Scientist: My starting design is a 63-residue minibinder: DGSDNDFIFIRREDGKIYIYVQLQGEQWKLELTPEELLEAFILFDHDDEKFKALLEKLEKKNQ
Its target is a bacterial acetyltransferase: MIPKCGDNVFVGRSVEIKQWEKLSIGSNVSIHKQCYLDAGGGITIENDVSIAHQSSMISFEHAWDDAALPIRDNPVKYAPITIQSDVWIGCGCRILAGANIGSRAVVAAGAVVTKPVPPHTVVGGVPAKPIKSI
How does the binder sit?

Colleague: Its first strand pairs with the target's strand at N8 to V11. Its first helix covers target I2, P3 and W20, while binder D6 and D48 form salt bridges with target R13. All structures and binding effects here come from computation, not measurement.

Scientist: Does F to E at position 7 make a better binder?

Colleague: No, it is predicted to make a far worse one. Binder F7 rests against target F10, and the mutant has no reliable pose. A carboxylate probably suits that aromatic surface poorly.

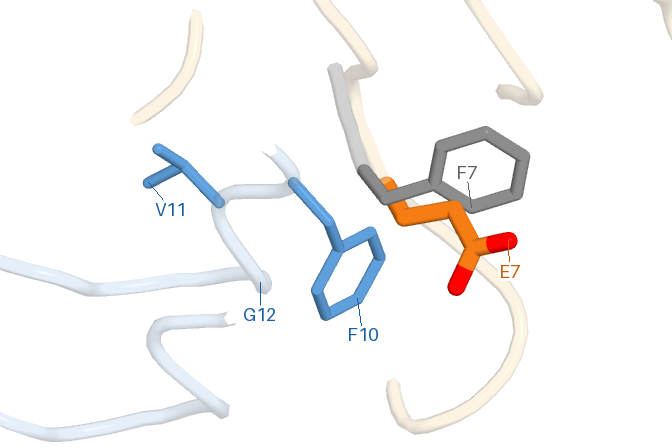
F to E at position 7, with the old side chain gray, the new one orange and target F10, V11 and G12 blue. Each close-up shows one of several predicted models, with close polar atoms joined by dashes; a bond that most other predictions lack is treated as absent in the text.

Scientist: Can I order D to M at position 6 without worrying about losing binding?

Colleague: No, predicted binding drops sharply. The binder's loop residue D6 holds target R13 by a salt bridge and a backbone hydrogen bond. Methionine cannot pair charges, which may be why no clear pose emerges.

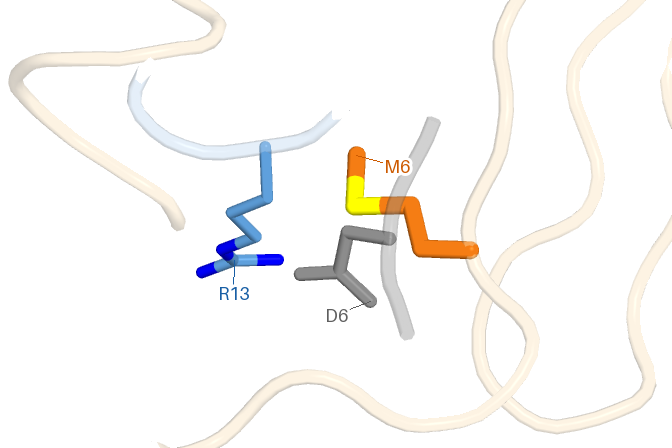
D to M at position 6, beside target R13.

Scientist: Do D to Q at position 6 and D to I at position 45 leave binding unchanged?

Colleague: No, computed binding falls steeply, with no dependable pose. Glutamine removes the charge facing target R13, while isoleucine replaces a helix residue that grazes target S14 and V15. Either could be responsible.

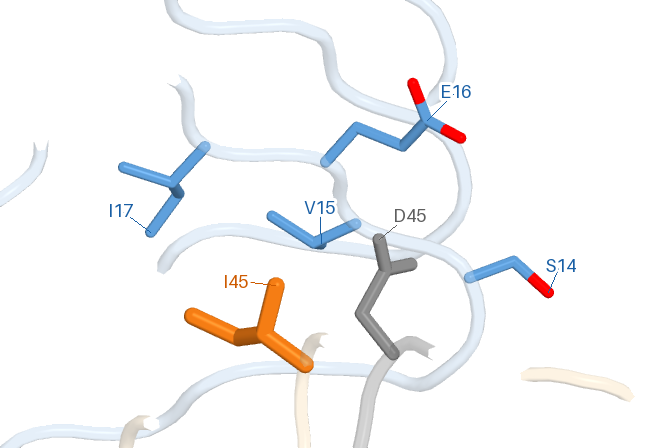
D to I at position 45, near target S14 to I17.

Scientist: Is I to W at position 8, with P to Y at position 34, favourable or unfavourable?

Colleague: Strongly unfavourable in the prediction. Binder I8 lies against target V11 and pairs with its backbone, while binder P34 meets target I2. The mutant's placement is uncertain, but either large ring might crowd the interface.

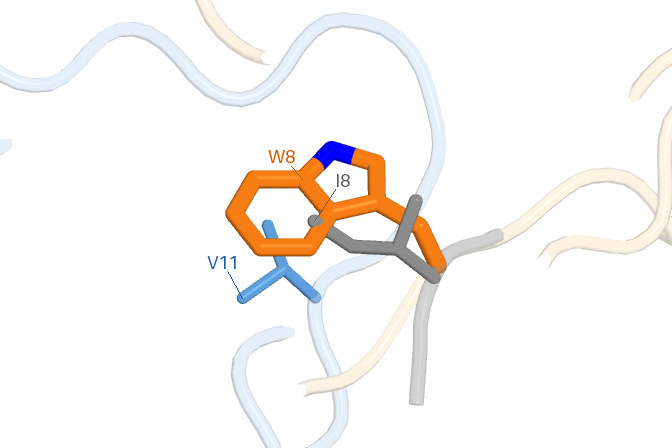
I to W at position 8, beside target V11.

Scientist: Do D to L at position 4 and R to N at position 11 improve the binder?

Colleague: No, modelled binding is far worse, without a settled pose. Binder D4 only brushes target R13 and K33, whereas binder R11 makes a salt bridge to target D7 and a hydrogen bond to target N8. Losing that bridge is a plausible cause, though neither edit is isolated.

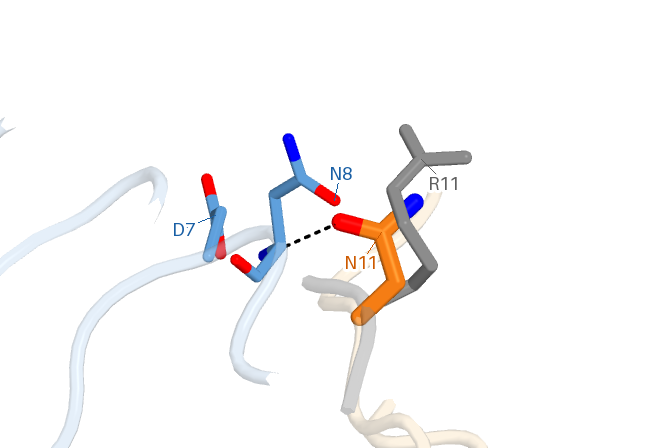
R to N at position 11, with target D7 and N8.

Scientist: Can I safely order S to K at position 3 with I to N at position 10?

Colleague: No, expect much weaker binding. Binder S3 hardly reaches target R13, but binder I10 packs against target C5 and V9 within the strand pairing. No convincing pose remains. Asparagine may be too polar there, or lysine may repel target R13.

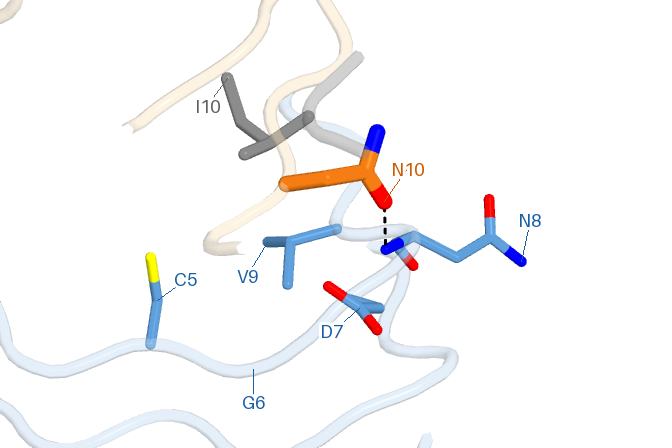
I to N at position 10, with target C5 to V9.

Scientist: Does F to G at position 7 leave binding unchanged?

Colleague: Yes, predicted binding is about the same, so the parent, our best design so far, stays. Glycine only skims target F10. Binder I10 loses its packing on target V9 and binder D48 its bridge to target R13, which binder L23 now touches. The ring seems dispensable, suggesting that glutamate's problem here is its charge.

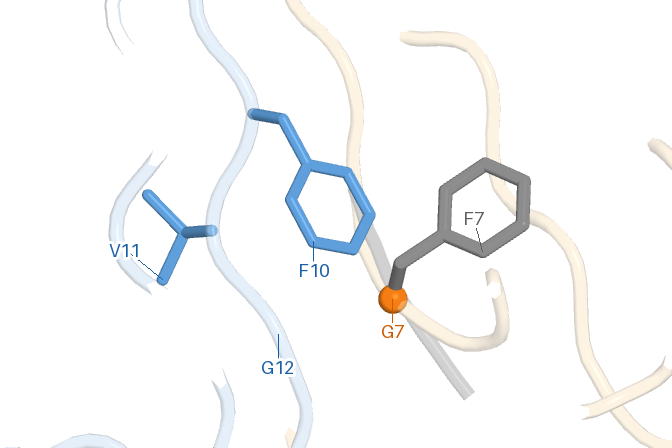
F to G at position 7, with target F10, V11 and G12.

Scientist: State whether S to D at position 3 is favourable or unfavourable.

Colleague: Neither; it looks neutral in the model and is not kept. Both residues barely reach target R13, so the added charge apparently finds no partner. Binder F41 trades target W20 for target P3.

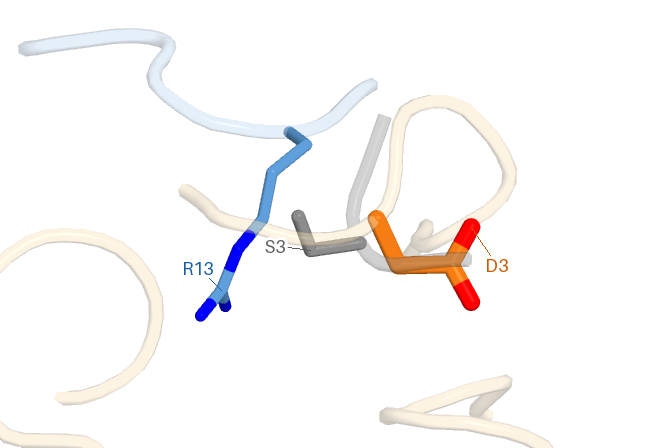
S to D at position 3, near target R13.

Scientist: Do R to G at position 11 and L to K at position 37 make a better binder?

Colleague: No, a far worse one by prediction, with no trustworthy pose. Glycine removes the salt bridge to target D7, and lysine puts a charge where leucine covers target P3. Both could contribute.

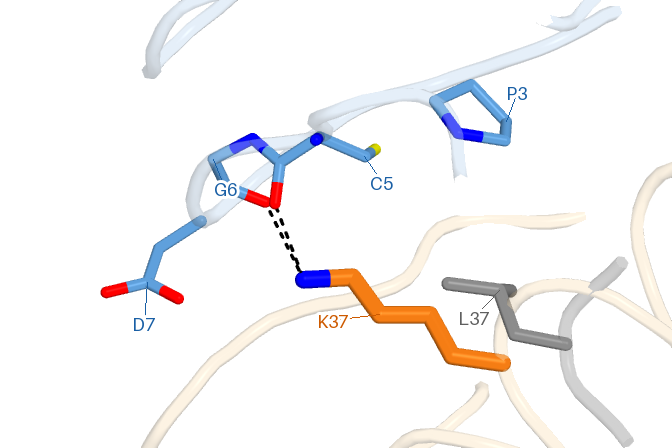
L to K at position 37, with target P3, C5, G6 and D7.

Scientist: Can I order I to K at position 8 without risking binding?

Colleague: No, computed binding drops heavily, and the pose is unresolved. Lysine could in principle keep the backbone bond to target V11, so the likelier trouble is a charge against that hydrophobic side chain.

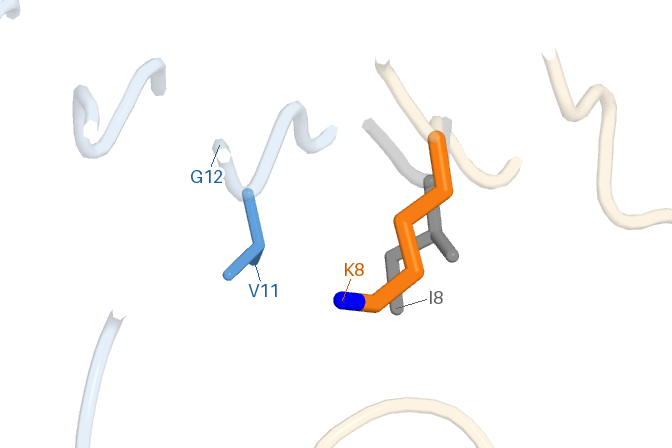
I to K at position 8, with target V11 and G12.

Scientist: Does D to Q at position 45 leave binding unchanged?

Colleague: No, predicted binding goes up, and this mutant becomes the parent. Where aspartate grazes target S14 and V15, glutamine packs against both and hydrogen-bonds to the backbone of target G12, S14 and V15. Its longer reach and ability to donate hydrogen bonds probably suit this loop. Binder D4 also gains a salt bridge to target K33, though binder D6 loses its backbone bond to target R13 and binder I10 leaves target C5.

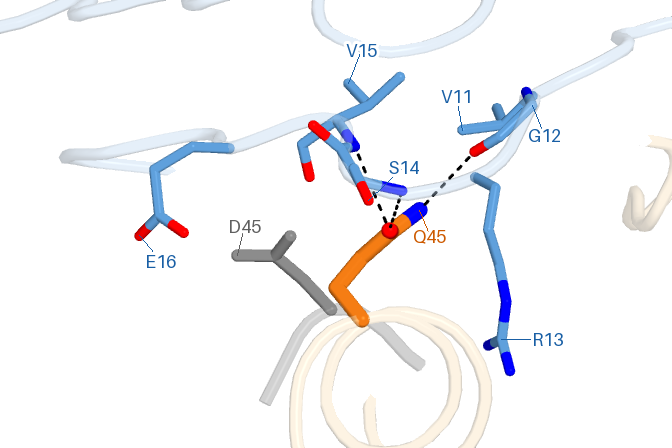
D to Q at position 45, with target V11 to E16.

Scientist: Is F to L at position 41 favourable or unfavourable?

Colleague: Favourable, as modelled, and it joins Q45 in the parent. Leucine touches target P3 and W20, just as phenylalanine does. Binder I10 regains target C5, while binder I8 and F44 lose packing on target V11 and G12, respectively. The smaller side chain may fit more easily, but the contacts give no clear explanation.

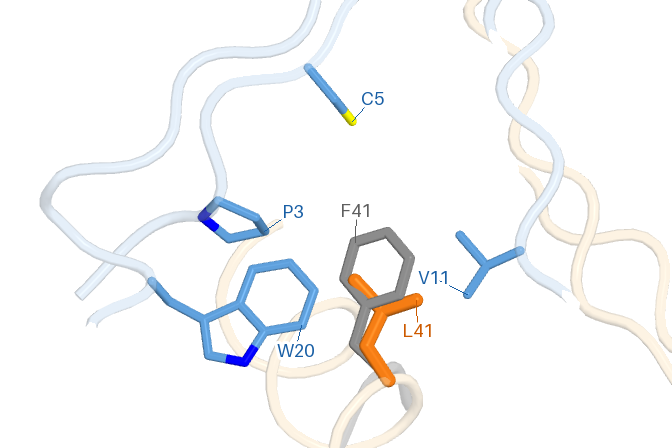
F to L at position 41, with target P3, C5, V11 and W20.

Scientist: Do I to M at position 8 and F to E at position 44 improve on that parent?

Colleague: No, predicted binding is far worse, with no firm pose. Binder I8 pairs with target V11, and binder F44 lies against target R13, also bonding to it through the backbone. Glutamate might attract arginine yet fail to replace the ring's packing, or methionine might suit the strand less well.

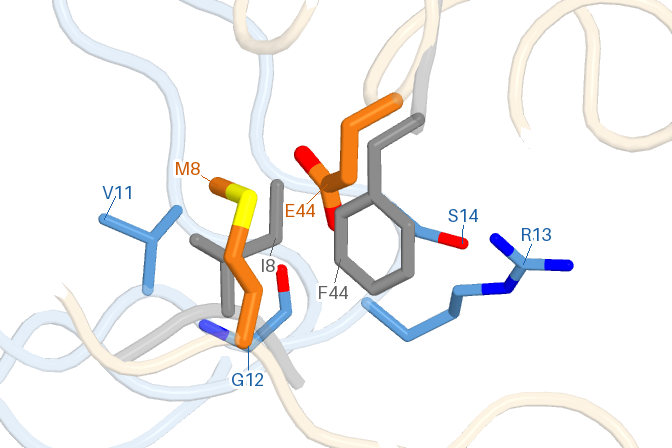
F to E at position 44 and I to M at position 8, laid onto the parent's pose, with target V11 to S14.

Scientist: Can I order D to E at position 4 with R to P at position 12 and keep binding?

Colleague: No, expect a large loss. Binder E4 lacks the salt bridge to target K33. Binder P12 still touches target G6 and D7, but the hydrogen bonds to target C5 and D7 disappear, consistent with proline having no donor. The edits' effects cannot be separated.

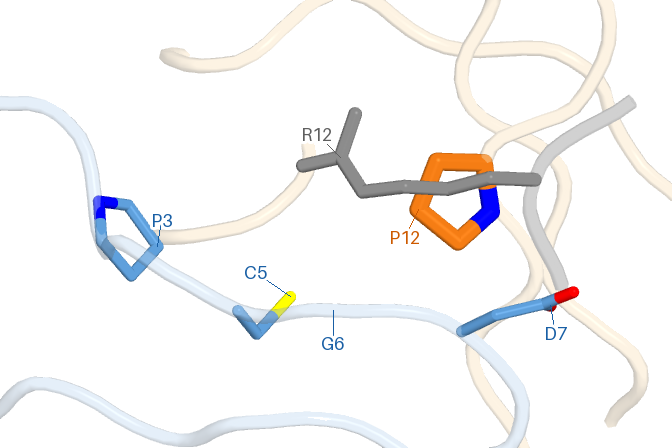
R to P at position 12, with target P3, C5, G6 and D7.

Scientist: Do D to Y at position 4 and E to Y at position 35 leave binding unchanged?

Colleague: No, modelled binding goes far down. The tyrosines touch target K33 and I2, respectively, but the salt bridge to K33 goes, as does binder R11's to target D7. The added packing apparently cannot compensate.

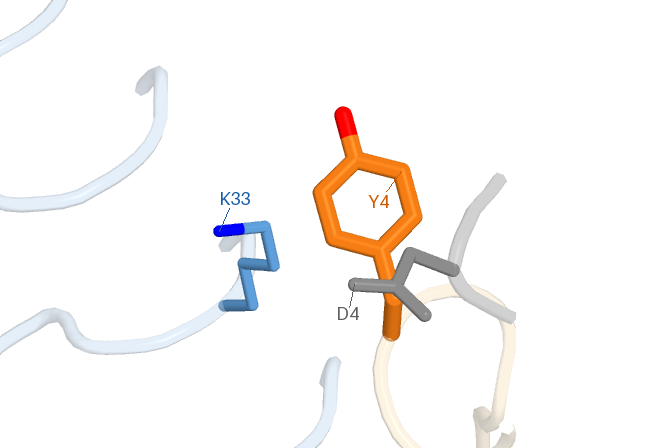
D to Y at position 4, beside target K33.

Scientist: State whether D to S at position 6 is favourable or unfavourable.

Colleague: Unfavourable, by prediction. Serine only brushes target G12 and R13, giving up the salt bridge to R13, and binder D4 loses its bridge to target K33. Aspartate may help position this whole binder loop.

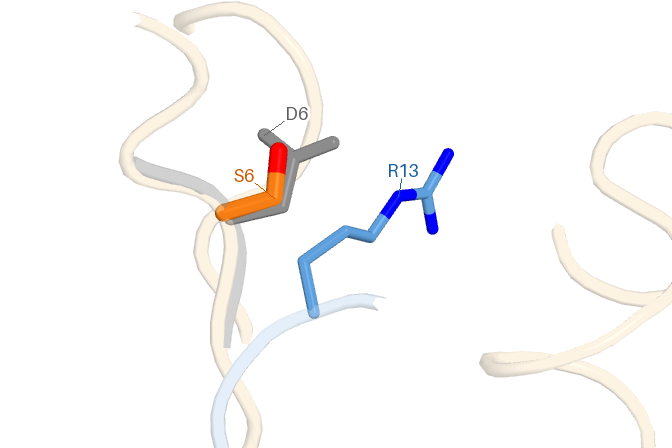
D to S at position 6, beside target R13.

Scientist: Do F to R at position 9 and L to F at position 23 make a better binder?

Colleague: Yes, they are predicted to, and both enter the parent. Binder F9 lies across target N8, V9 and F10; arginine keeps the F10 contact and hydrogen-bonds to N8. Position 23, on the binder's second strand, scarcely meets target R13 either way. Binder N5 gains a hydrogen bond to target K33, while binder D6 loses its salt bridge and binder R11 its bond to target N8. Arginine's long stem and polar tip plausibly suit this mixed surface, but neither edit can be credited alone.

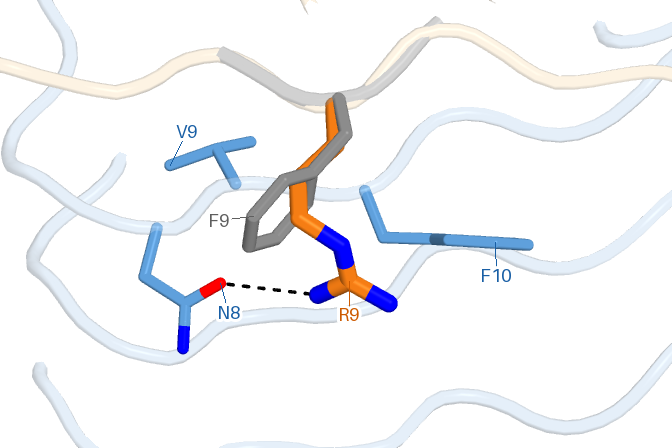
F to R at position 9, with target N8, V9 and F10.

Scientist: Can I order D to E at position 4 with L to P at position 41 without worry?

Colleague: No, computed binding falls greatly. The salt bridge to target K33 goes, as does leucine's packing on target P3 and W20, and binder I10 stops packing on target C5 and V9. Proline may also distort the helix, though either edit could matter.

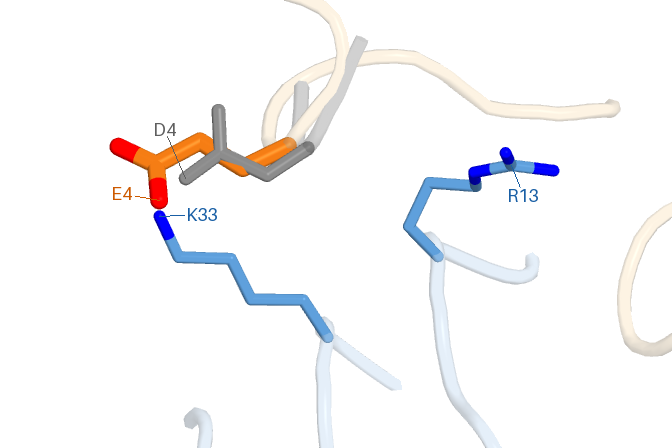
D to E at position 4, with target R13 and K33.

Scientist: Which design is best overall?

Colleague: The one with F to R at position 9, L to F at position 23, F to L at position 41 and D to Q at position 45, predicted to bind far better than the start, with a confidently modelled interface: DGSDNDFIRIRREDGKIYIYVQFQGEQWKLELTPEELLEALILFQHDDEKFKALLEKLEKKNQ

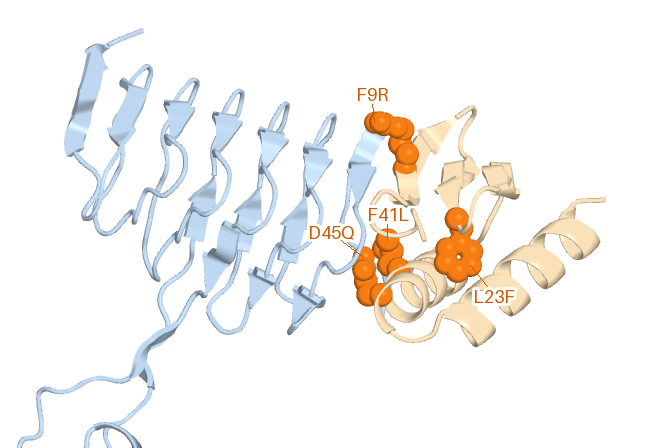
The final complex, with the target pale blue, the binder pale orange and side chains that differ from the start as orange spheres.

Scientist: What does this target want from a binder?

Colleague: The predictions favour a strand paired with target N8 to V11, with isoleucines at binder positions 8 and 10 and arginines at 11 and 12 facing target C5 to N8. They favour binder R9 and F23 as a pair. On the helix, they favour binder P34, L37, L38 and L41 over the hydrophobic patch of target I2, P3 and W20, binder F44 against target R13, and binder Q45 bonding to the neighbouring loop's backbone. Aspartates at binder positions 4, 6 and 48 complement target K33 and R13.

They argue against glutamate at binder position 7, although its ring can go, against lysine at 8, and against methionine or serine at 6. Prolines at 12 and 41 and polar residues at 10, 37 and 44 also look risky, though that evidence comes only from paired edits.